# Reading a nanobody interface with a Streptomyces acyl carrier protein

The nanobody in this series covered a largely helical patch on a Streptomyces acyl carrier protein, where acidic side chains lay among hydrophobic ones and a few arginines, with loops at the margins. All structures and binding outcomes described here were computed, not measured.

Target sequence: MNAAEVVNTLLVQRFGVAPADITHETPLRTLRLDSLALEELRVLIEERLDIDLDEVSLTPRNTVGQLVTAVDGNVPA

Starting nanobody: EVQLVESGGGLVQPGRSLTLSCAASGFTVSSATMGWYRQAPGKQRELVAAIMGSTTRYADSVKGRFTISRDNAKNSIYLQMNSLRPEDTALYYCAANDHSRGNRLYWGQGTQVTVSS

Modelled complex:
Amino acid sequence: MNAAEVVNTLLVQRFGVAPADITHETPLRTLRLDSLALEELRVLIEERLDIDLDEVSLTPRNTVGQLVTAVDGNVPA
Amino acid sequence: EVQLVESGGGLVQPGRSLTLSCAASGFTVSSATMGWYRQAPGKQRELVAAIMGSTTRYADSVKGRFTISRDNAKNSIYLQMNSLRPEDTALYYCAANDHSRGNRLYWGQGTQVTVSS
Repeated sequence: MNAAEVVNTLLVQRFGVAPADITHETPLRTLRLDSLALEELRVLIEERLDIDLDEVSLTPRNTVGQLVTAVDGNVPA
Repeated sequence: EVQLVESGGGLVQPGRSLTLSCAASGFTVSSATMGWYRQAPGKQRELVAAIMGSTTRYADSVKGRFTISRDNAKNSIYLQMNSLRPEDTALYYCAANDHSRGNRLYWGQGTQVTVSS
């Protein structure tokens, strides 16, 4: 599973986000993901991809695309 | 009905310690993602610490000084605040994201922490 697939799957299945609401430019805040939800999402992504995102800055002002890019940058080739 | 009740705030001198408590009802703290937020005057509310299962995370500004913990028997979480600074002055909120009730964030009323000489 790649970074985009994992992020989108978690947003839909775990956080109840409608797939139609997810675009690259969508701010995470507009998906009702506050800072606490984002820390939970971080942990779930780390578990699914077996990666470390501790140094990744993640705030509700970030977009879905920014999240996917940051995650992808931490996935081994 | 979900309720979160914070306590333990107060006025303290810089360098001192405080422990905040948050008693939860209407859900089980061990099954939720929980955390502490704070809002200083004129600033946006920020997440200070989070606890998710056995994993904890902290804002950089408080790492090494604050510790979040959970007591499942008392259905409560705590924030141990050491080496307090004037910039830690804020209204502190307990928050919970309980998946069993949708992905909704619940808040307490807040407890004021003031760090001043």

Numbering runs sequentially along each chain and follows no antibody scheme. In the starting model, the binder's framework residues Tyr37 and Leu47 rested against target Ser35 and Leu36, while its three binding loops, CDR1 to CDR3, reached the surrounding surface. Each round altered the incumbent, the best design so far, and changes were carried forward only if the variant outranked it.

## 1. His99Ala

With His99Ala, the variant was predicted to match the incumbent as a binder. In CDR3, His99 had lain against target Arg14, Phe15 and Glu40 and hydrogen-bonded to Glu40. Alanine only grazed Arg14, and binder Tyr37 lost contact with target Ser35. The histidine's contacts apparently added little net benefit, but a tie left the starting design in place.

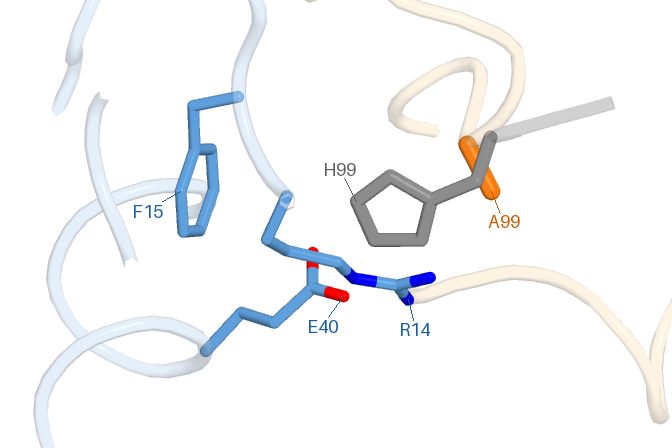
His99Ala beside target Arg14, Phe15 and Glu40, with the old side chain in gray, the new one in orange and target residues in blue. Only one of the repeated predictions is pictured each time, with dashes for its possible hydrogen bonds; the text follows the consensus of the predictions, so the two can differ.

## 2. Arg57Lys

Arg57Lys was flagged as probably indistinguishable from the incumbent in predicted binding. Arg57, in CDR2, had formed salt bridges with target Glu39 and Asp54 while lying against the similarly charged target Arg42. Lysine bridged to target Glu46 and Asp54 and touched Val43. This acidic region seemed to offer a flexible cation a choice of partners. The change was not kept.

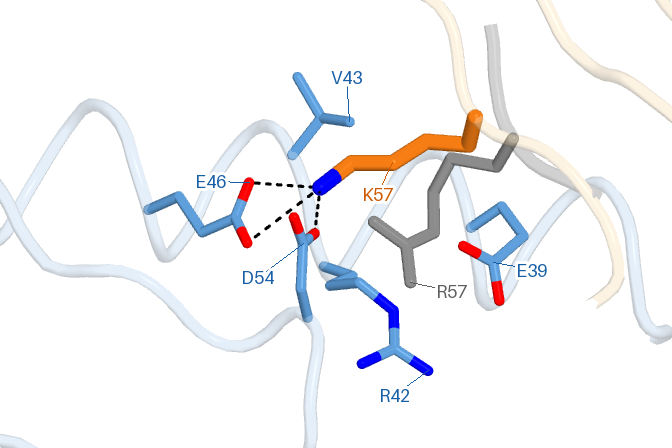
Arg57Lys with target Glu39, Arg42, Val43, Glu46 and Asp54.

## 3. Gly35Val and Arg57Pro

In models of the complex, the variant with Gly35Val and Arg57Pro bound less favorably than the incumbent. It could not be placed reliably on the target and was dropped. Valine added bulk in CDR1 where Gly35 had just brushed target Leu36, while proline removed the charge behind Arg57's salt bridges and restricted the backbone. Either change could have been responsible.

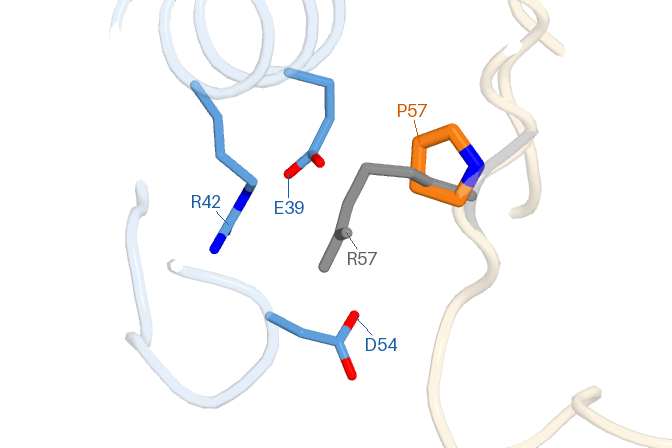
Arg57Pro laid onto the earlier design's pose, near target Glu39, Arg42 and Asp54.

## 4. Thr33Met, His99Ala and Arg104Gln

With Thr33Met, His99Ala and Arg104Gln, predicted binding stayed put. In CDR1, methionine kept threonine's contacts with target Leu36 and Glu40 and added Glu39. Binder Ala99 touched target Arg14 and Phe15, while Gln104 in CDR3 gave up arginine's faint contact with target Arg32.

The hydrogen bonds from binder positions 33 and 99 to target Glu40 disappeared, as did the contact of binder Leu105 with target Asp34. However, binder Asn97 now bonded to Glu40 and met target Leu36, which may have compensated. The incumbent stayed.

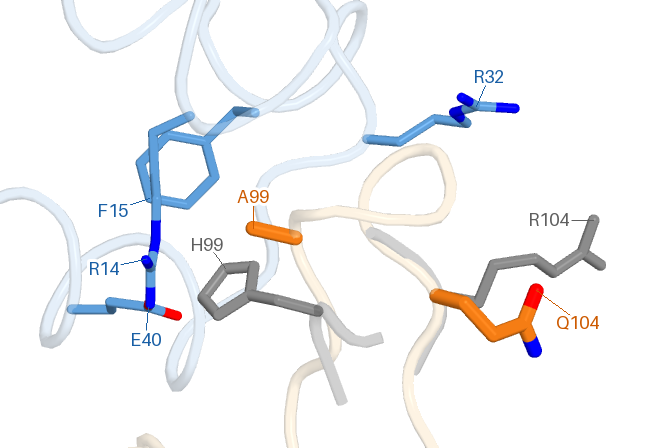
His99Ala and Arg104Gln with target Arg14, Phe15, Arg32 and Glu40.

## 5. Arg57Tyr

Given Arg57Tyr, the nanobody's computed binding dropped. Tyrosine could not reproduce the salt bridges to target Glu39 and Asp54, and its rigid ring may have fitted poorly among those charged side chains. No dependable model of the complex emerged to check this, and arginine remained.

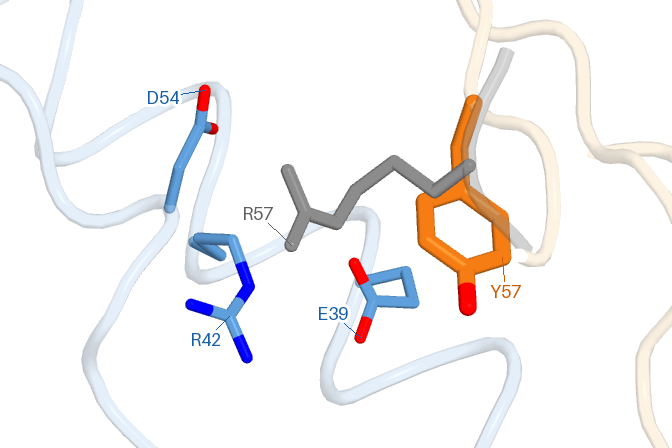
Arg57Tyr near target Glu39, Arg42 and Asp54.

## 6. Arg57Tyr, His99Gln and Leu105Tyr

For Arg57Tyr, His99Gln and Leu105Tyr together, the predicted verdict was unfavorable. In CDR3, His99 had bonded to target Glu40, and Leu105 had covered target Asp34 and Leu36. The new contacts were uncertain. Since Arg57Tyr had already hurt on its own, this discarded variant said little about the other two changes, except that they failed to rescue it.

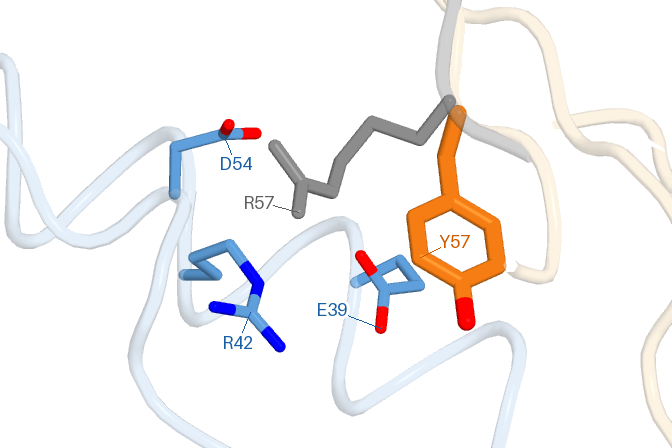
Arg57Tyr overlaid on the earlier design's pose, with target Glu39, Arg42 and Asp54.

## 7. Arg57Lys and Arg104Lys

A variant carrying Arg57Lys and Arg104Lys was expected to equal the incumbent. Binder Lys57 again paired with target Glu46 and Asp54, Lys104 found no lasting partner, and His99 gained a hydrogen bond to the backbone of target Arg14. Both changes preserved charge, and Arg104 had scarcely reached the target, which plausibly explained the tie. Neither was adopted.

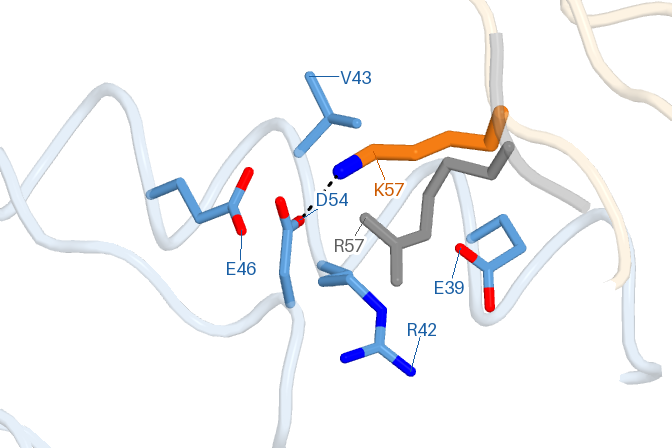
Arg57Lys among target Glu39, Arg42, Val43, Glu46 and Asp54.

## 8. Arg57His

Arg57His was flagged in the prediction as probably looser than the incumbent. Histidine is shorter than arginine and mostly uncharged at neutral pH, making it an unlikely bridge between target Glu39 and Asp54. Like tyrosine, it may have introduced an awkward ring with nothing to offset the lost interactions. Its placement was unresolved, and it was set aside.

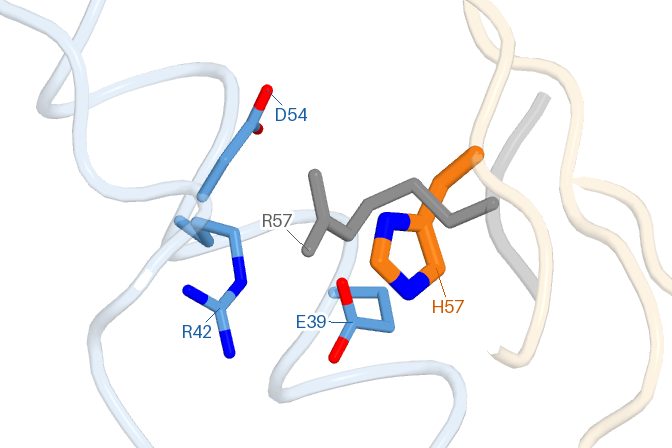
Arg57His beside target Glu39, Arg42 and Asp54.

## 9. Met52Val

In the modelled complex, the Met52Val variant bound more favorably than the incumbent. Met52, in CDR2, had lain across target Glu39, Glu40 and Val43, and valine retained Glu40 and Val43. The contacts alone did not explain the gain, though a compact, branched side chain may have lost less freedom on binding than flexible methionine. This variant became the incumbent.

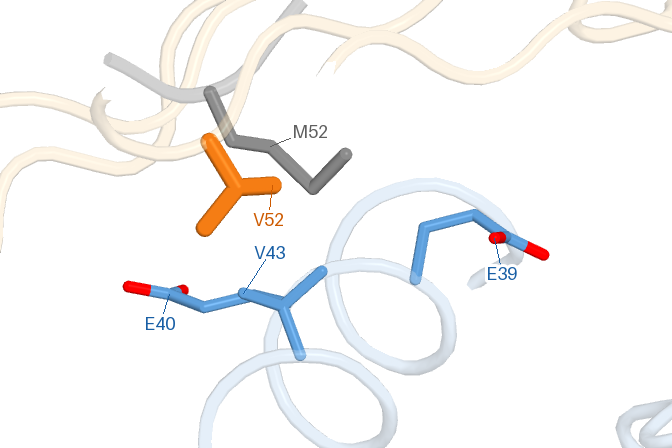
Met52Val with target Glu39, Glu40 and Val43.

## 10. Arg57Tyr

With Arg57Tyr made on the Val52 background, predicted binding went down sharply. Binder Arg57 had still bridged target Glu39 and Asp54, and the tyrosine variant again had no trustworthy position on the target. The change at binder position 52 had evidently not made a ring acceptable here, so the incumbent stood.

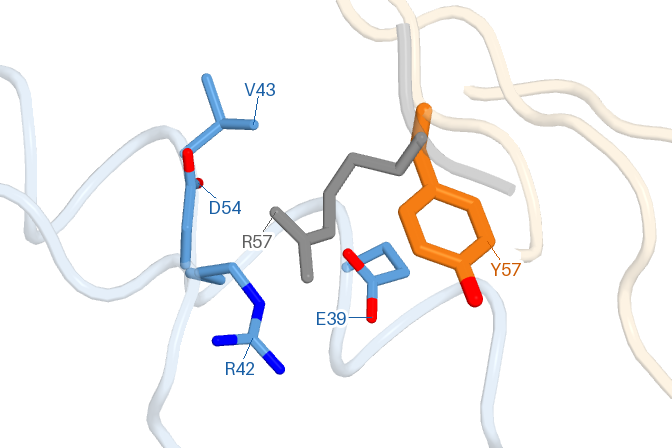
Arg57Tyr near target Glu39, Arg42, Val43 and Asp54.

## 11. Gly35Ile and Asn103Asp

Given Gly35Ile and Asn103Asp, computed binding fell steeply. In CDR3, Asn103 had rested on target Phe15 and hydrogen-bonded to its backbone. Aspartate removed a hydrogen-bond donor and brought negative charge toward an acidic surface, while isoleucine may have crowded the space near target Leu36. The variant gave no reliable structure and was rejected, with the two effects unseparated.

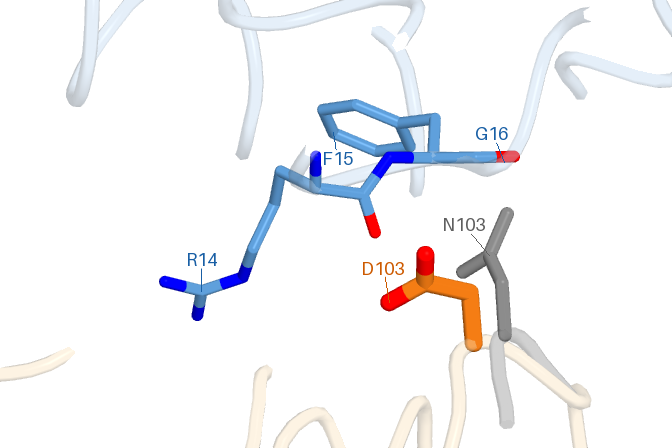
Asn103Asp laid onto the earlier design's pose, beside target Arg14, Phe15 and Gly16.

## 12. Arg57Tyr, His99Phe and Arg104Pro

For Arg57Tyr, His99Phe and Arg104Pro, the computed verdict was strongly unfavorable. Phenylalanine could not keep histidine's hydrogen bond to target Glu40, and proline may have distorted CDR3, even though Arg104 had made no stable target contact. The binding geometry was uncertain, and Arg57Tyr alone could have accounted for the loss. None was retained.

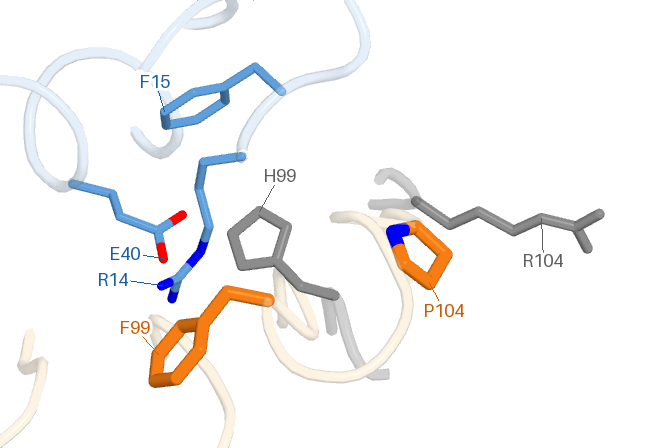
His99Phe and Arg104Pro overlaid on the earlier design's pose, with target Arg14, Phe15 and Glu40.

## 13. Thr33Tyr and Asn103Ile

Against a variant with Thr33Tyr and Asn103Ile, the incumbent was predicted to remain by far the better binder. Its Thr33 had hydrogen-bonded to target Glu40, and its Asn103 to the backbone of target Phe15. Tyrosine may have been too large for threonine's place beside target Leu36, and isoleucine's side chain cannot form hydrogen bonds. With no credible complex and neither change tested alone, the cause stayed open.

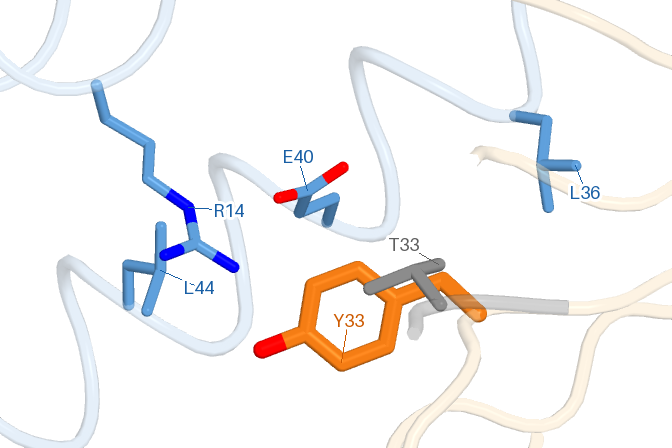
Thr33Tyr with target Arg14, Leu36, Glu40 and Leu44.

## 14. Val52Ser and Arg57Ala

The pair Val52Ser and Arg57Ala was flagged as probably much looser in predicted binding. Serine offered less nonpolar surface where valine had met target Glu40 and Val43, and alanine offered neither charge nor a hydrogen-bonding group to target Glu39. Both could have weakened the hold of CDR2, although the new contacts could not be established. The incumbent was unchanged.

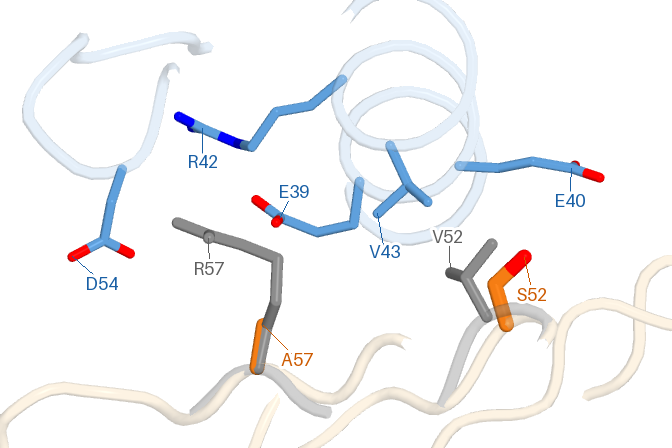
Arg57Ala and Val52Ser laid onto the earlier design's pose, near target Glu39, Glu40, Arg42, Val43 and Asp54.

## 15. Arg57Ser, Ala96Ser and Asn97Pro

In models of the complex, the variant with Arg57Ser, Ala96Ser and Asn97Pro bound more favorably than the incumbent. Ser57 replaced the salt bridges with a hydrogen bond to target Glu39 and removed the positive charge beside target Arg42. In CDR3, Ser96 only skimmed target Leu36, as alanine had, while Pro97 settled against that leucine, which asparagine had merely brushed.

Binder Asn103 also gained contacts with target Arg32 and Leu33 and a hydrogen bond to the backbone of Leu31. Proline may have reshaped the loop, but no single change could be credited. A cation at binder position 57 was evidently dispensable in this setting. All three changes entered the new incumbent.

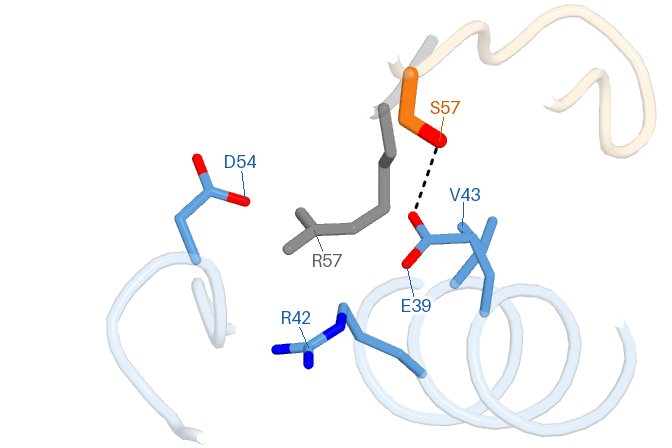
Arg57Ser with target Glu39, Arg42, Val43 and Asp54.

## 16. Ser57Arg and Asn103Trp

With Ser57Arg and Asn103Trp, predicted binding went up. Arginine restored the salt bridges to target Glu39 and Asp54, along with the close approach to Arg42. Tryptophan gave up asparagine's backbone hydrogen bonds and its contacts with target Arg32 and Leu33. It instead spread over target Phe15, Asp34, Leu36, Ala37 and Glu40 and hydrogen-bonded to Asp34. A broad indole with an NH donor plausibly suited this hydrophobic patch and its acidic rim.

Elsewhere, binder Ala50 gained contact with target Glu39, binder Pro97 left target Leu36, and binder His99 no longer packed against target Phe15 and Glu40. The two changes were not tested separately, and both were carried forward.

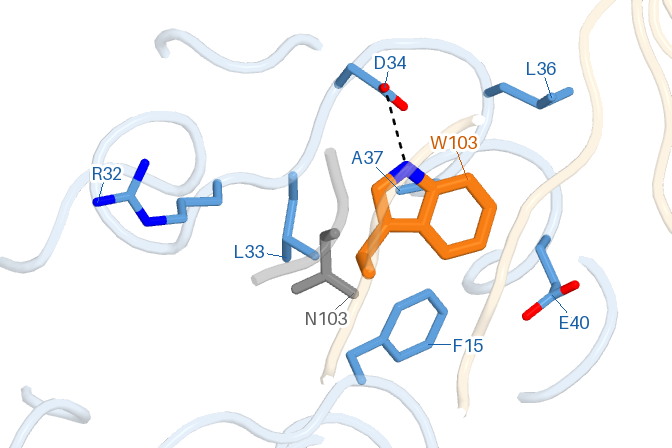
Asn103Trp among target Phe15, Arg32, Leu33, Asp34, Leu36, Ala37 and Glu40.

## 17. Thr55Arg

Given Thr55Arg, modelled binding stayed level. At this CDR2 position, arginine kept threonine's contact with target Val43 and added a salt bridge to target Glu46. The cost of desolvating and ordering a long charged side chain may have cancelled the attraction. Threonine stayed.

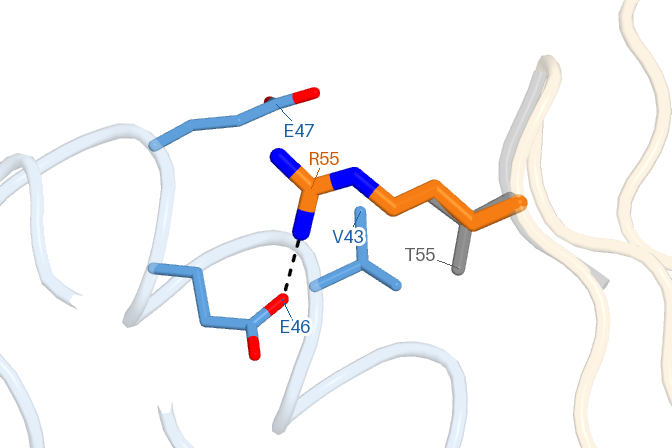
Thr55Arg beside target Val43, Glu46 and Glu47.

## The best design and what the target favored

The round 16 design was the best overall, with predicted binding far better than the start's and a moderately confident interface. It differed from the start by Met52Val, Ala96Ser, Asn97Pro and Asn103Trp.

Final nanobody: EVQLVESGGGLVQPGRSLTLSCAASGFTVSSATMGWYRQAPGKQRELVAAIVGSTTRYADSVKGRFTISRDNAKNSIYLQMNSLRPEDTALYYCASPDHSRGWRLYWGQGTQVTVSS

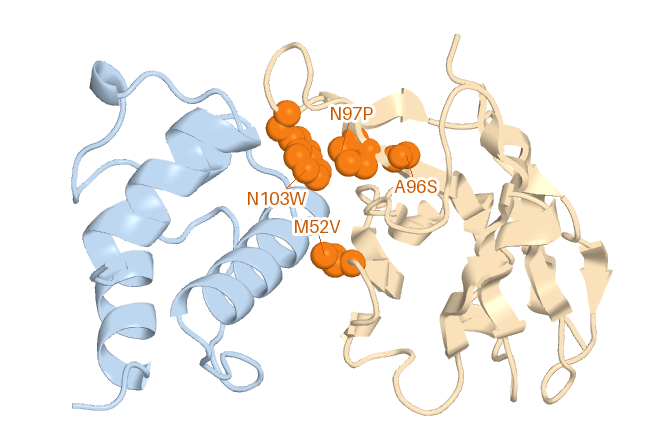
The whole final complex, with the target in pale blue, the binder in pale orange and the side chains that differ from the start as orange spheres.

The predictions favored covering the target's hydrophobic residues while supplying polar partners for the acids around them. In the best design, binder Thr33, Tyr37, Leu47 and Trp103 surrounded target Leu36, with Trp103 also reaching target Phe15 and bonding to Asp34. Binder Thr33 and His99 bonded to target Glu40, although both had tolerated replacement in the starting design. Compact, nonpolar Val52 on the binder, set against target Val43, was the only gain traced to a single change. Binder Ser96, Pro97 and Trp103 were favored as parts of combinations.

At binder position 57, the predictions favored a flexible cation facing target Asp54 and a nearby glutamate, with serine workable alongside Ser96 and Pro97. They argued against tyrosine or histidine there, and gave no reward for an extra salt bridge from position 55. More tentatively, since these appeared only alongside other changes, they disfavored enlarging binder Gly35, as well as tyrosine at 33, serine at 52, proline or alanine at 57, and aspartate or isoleucine at 103.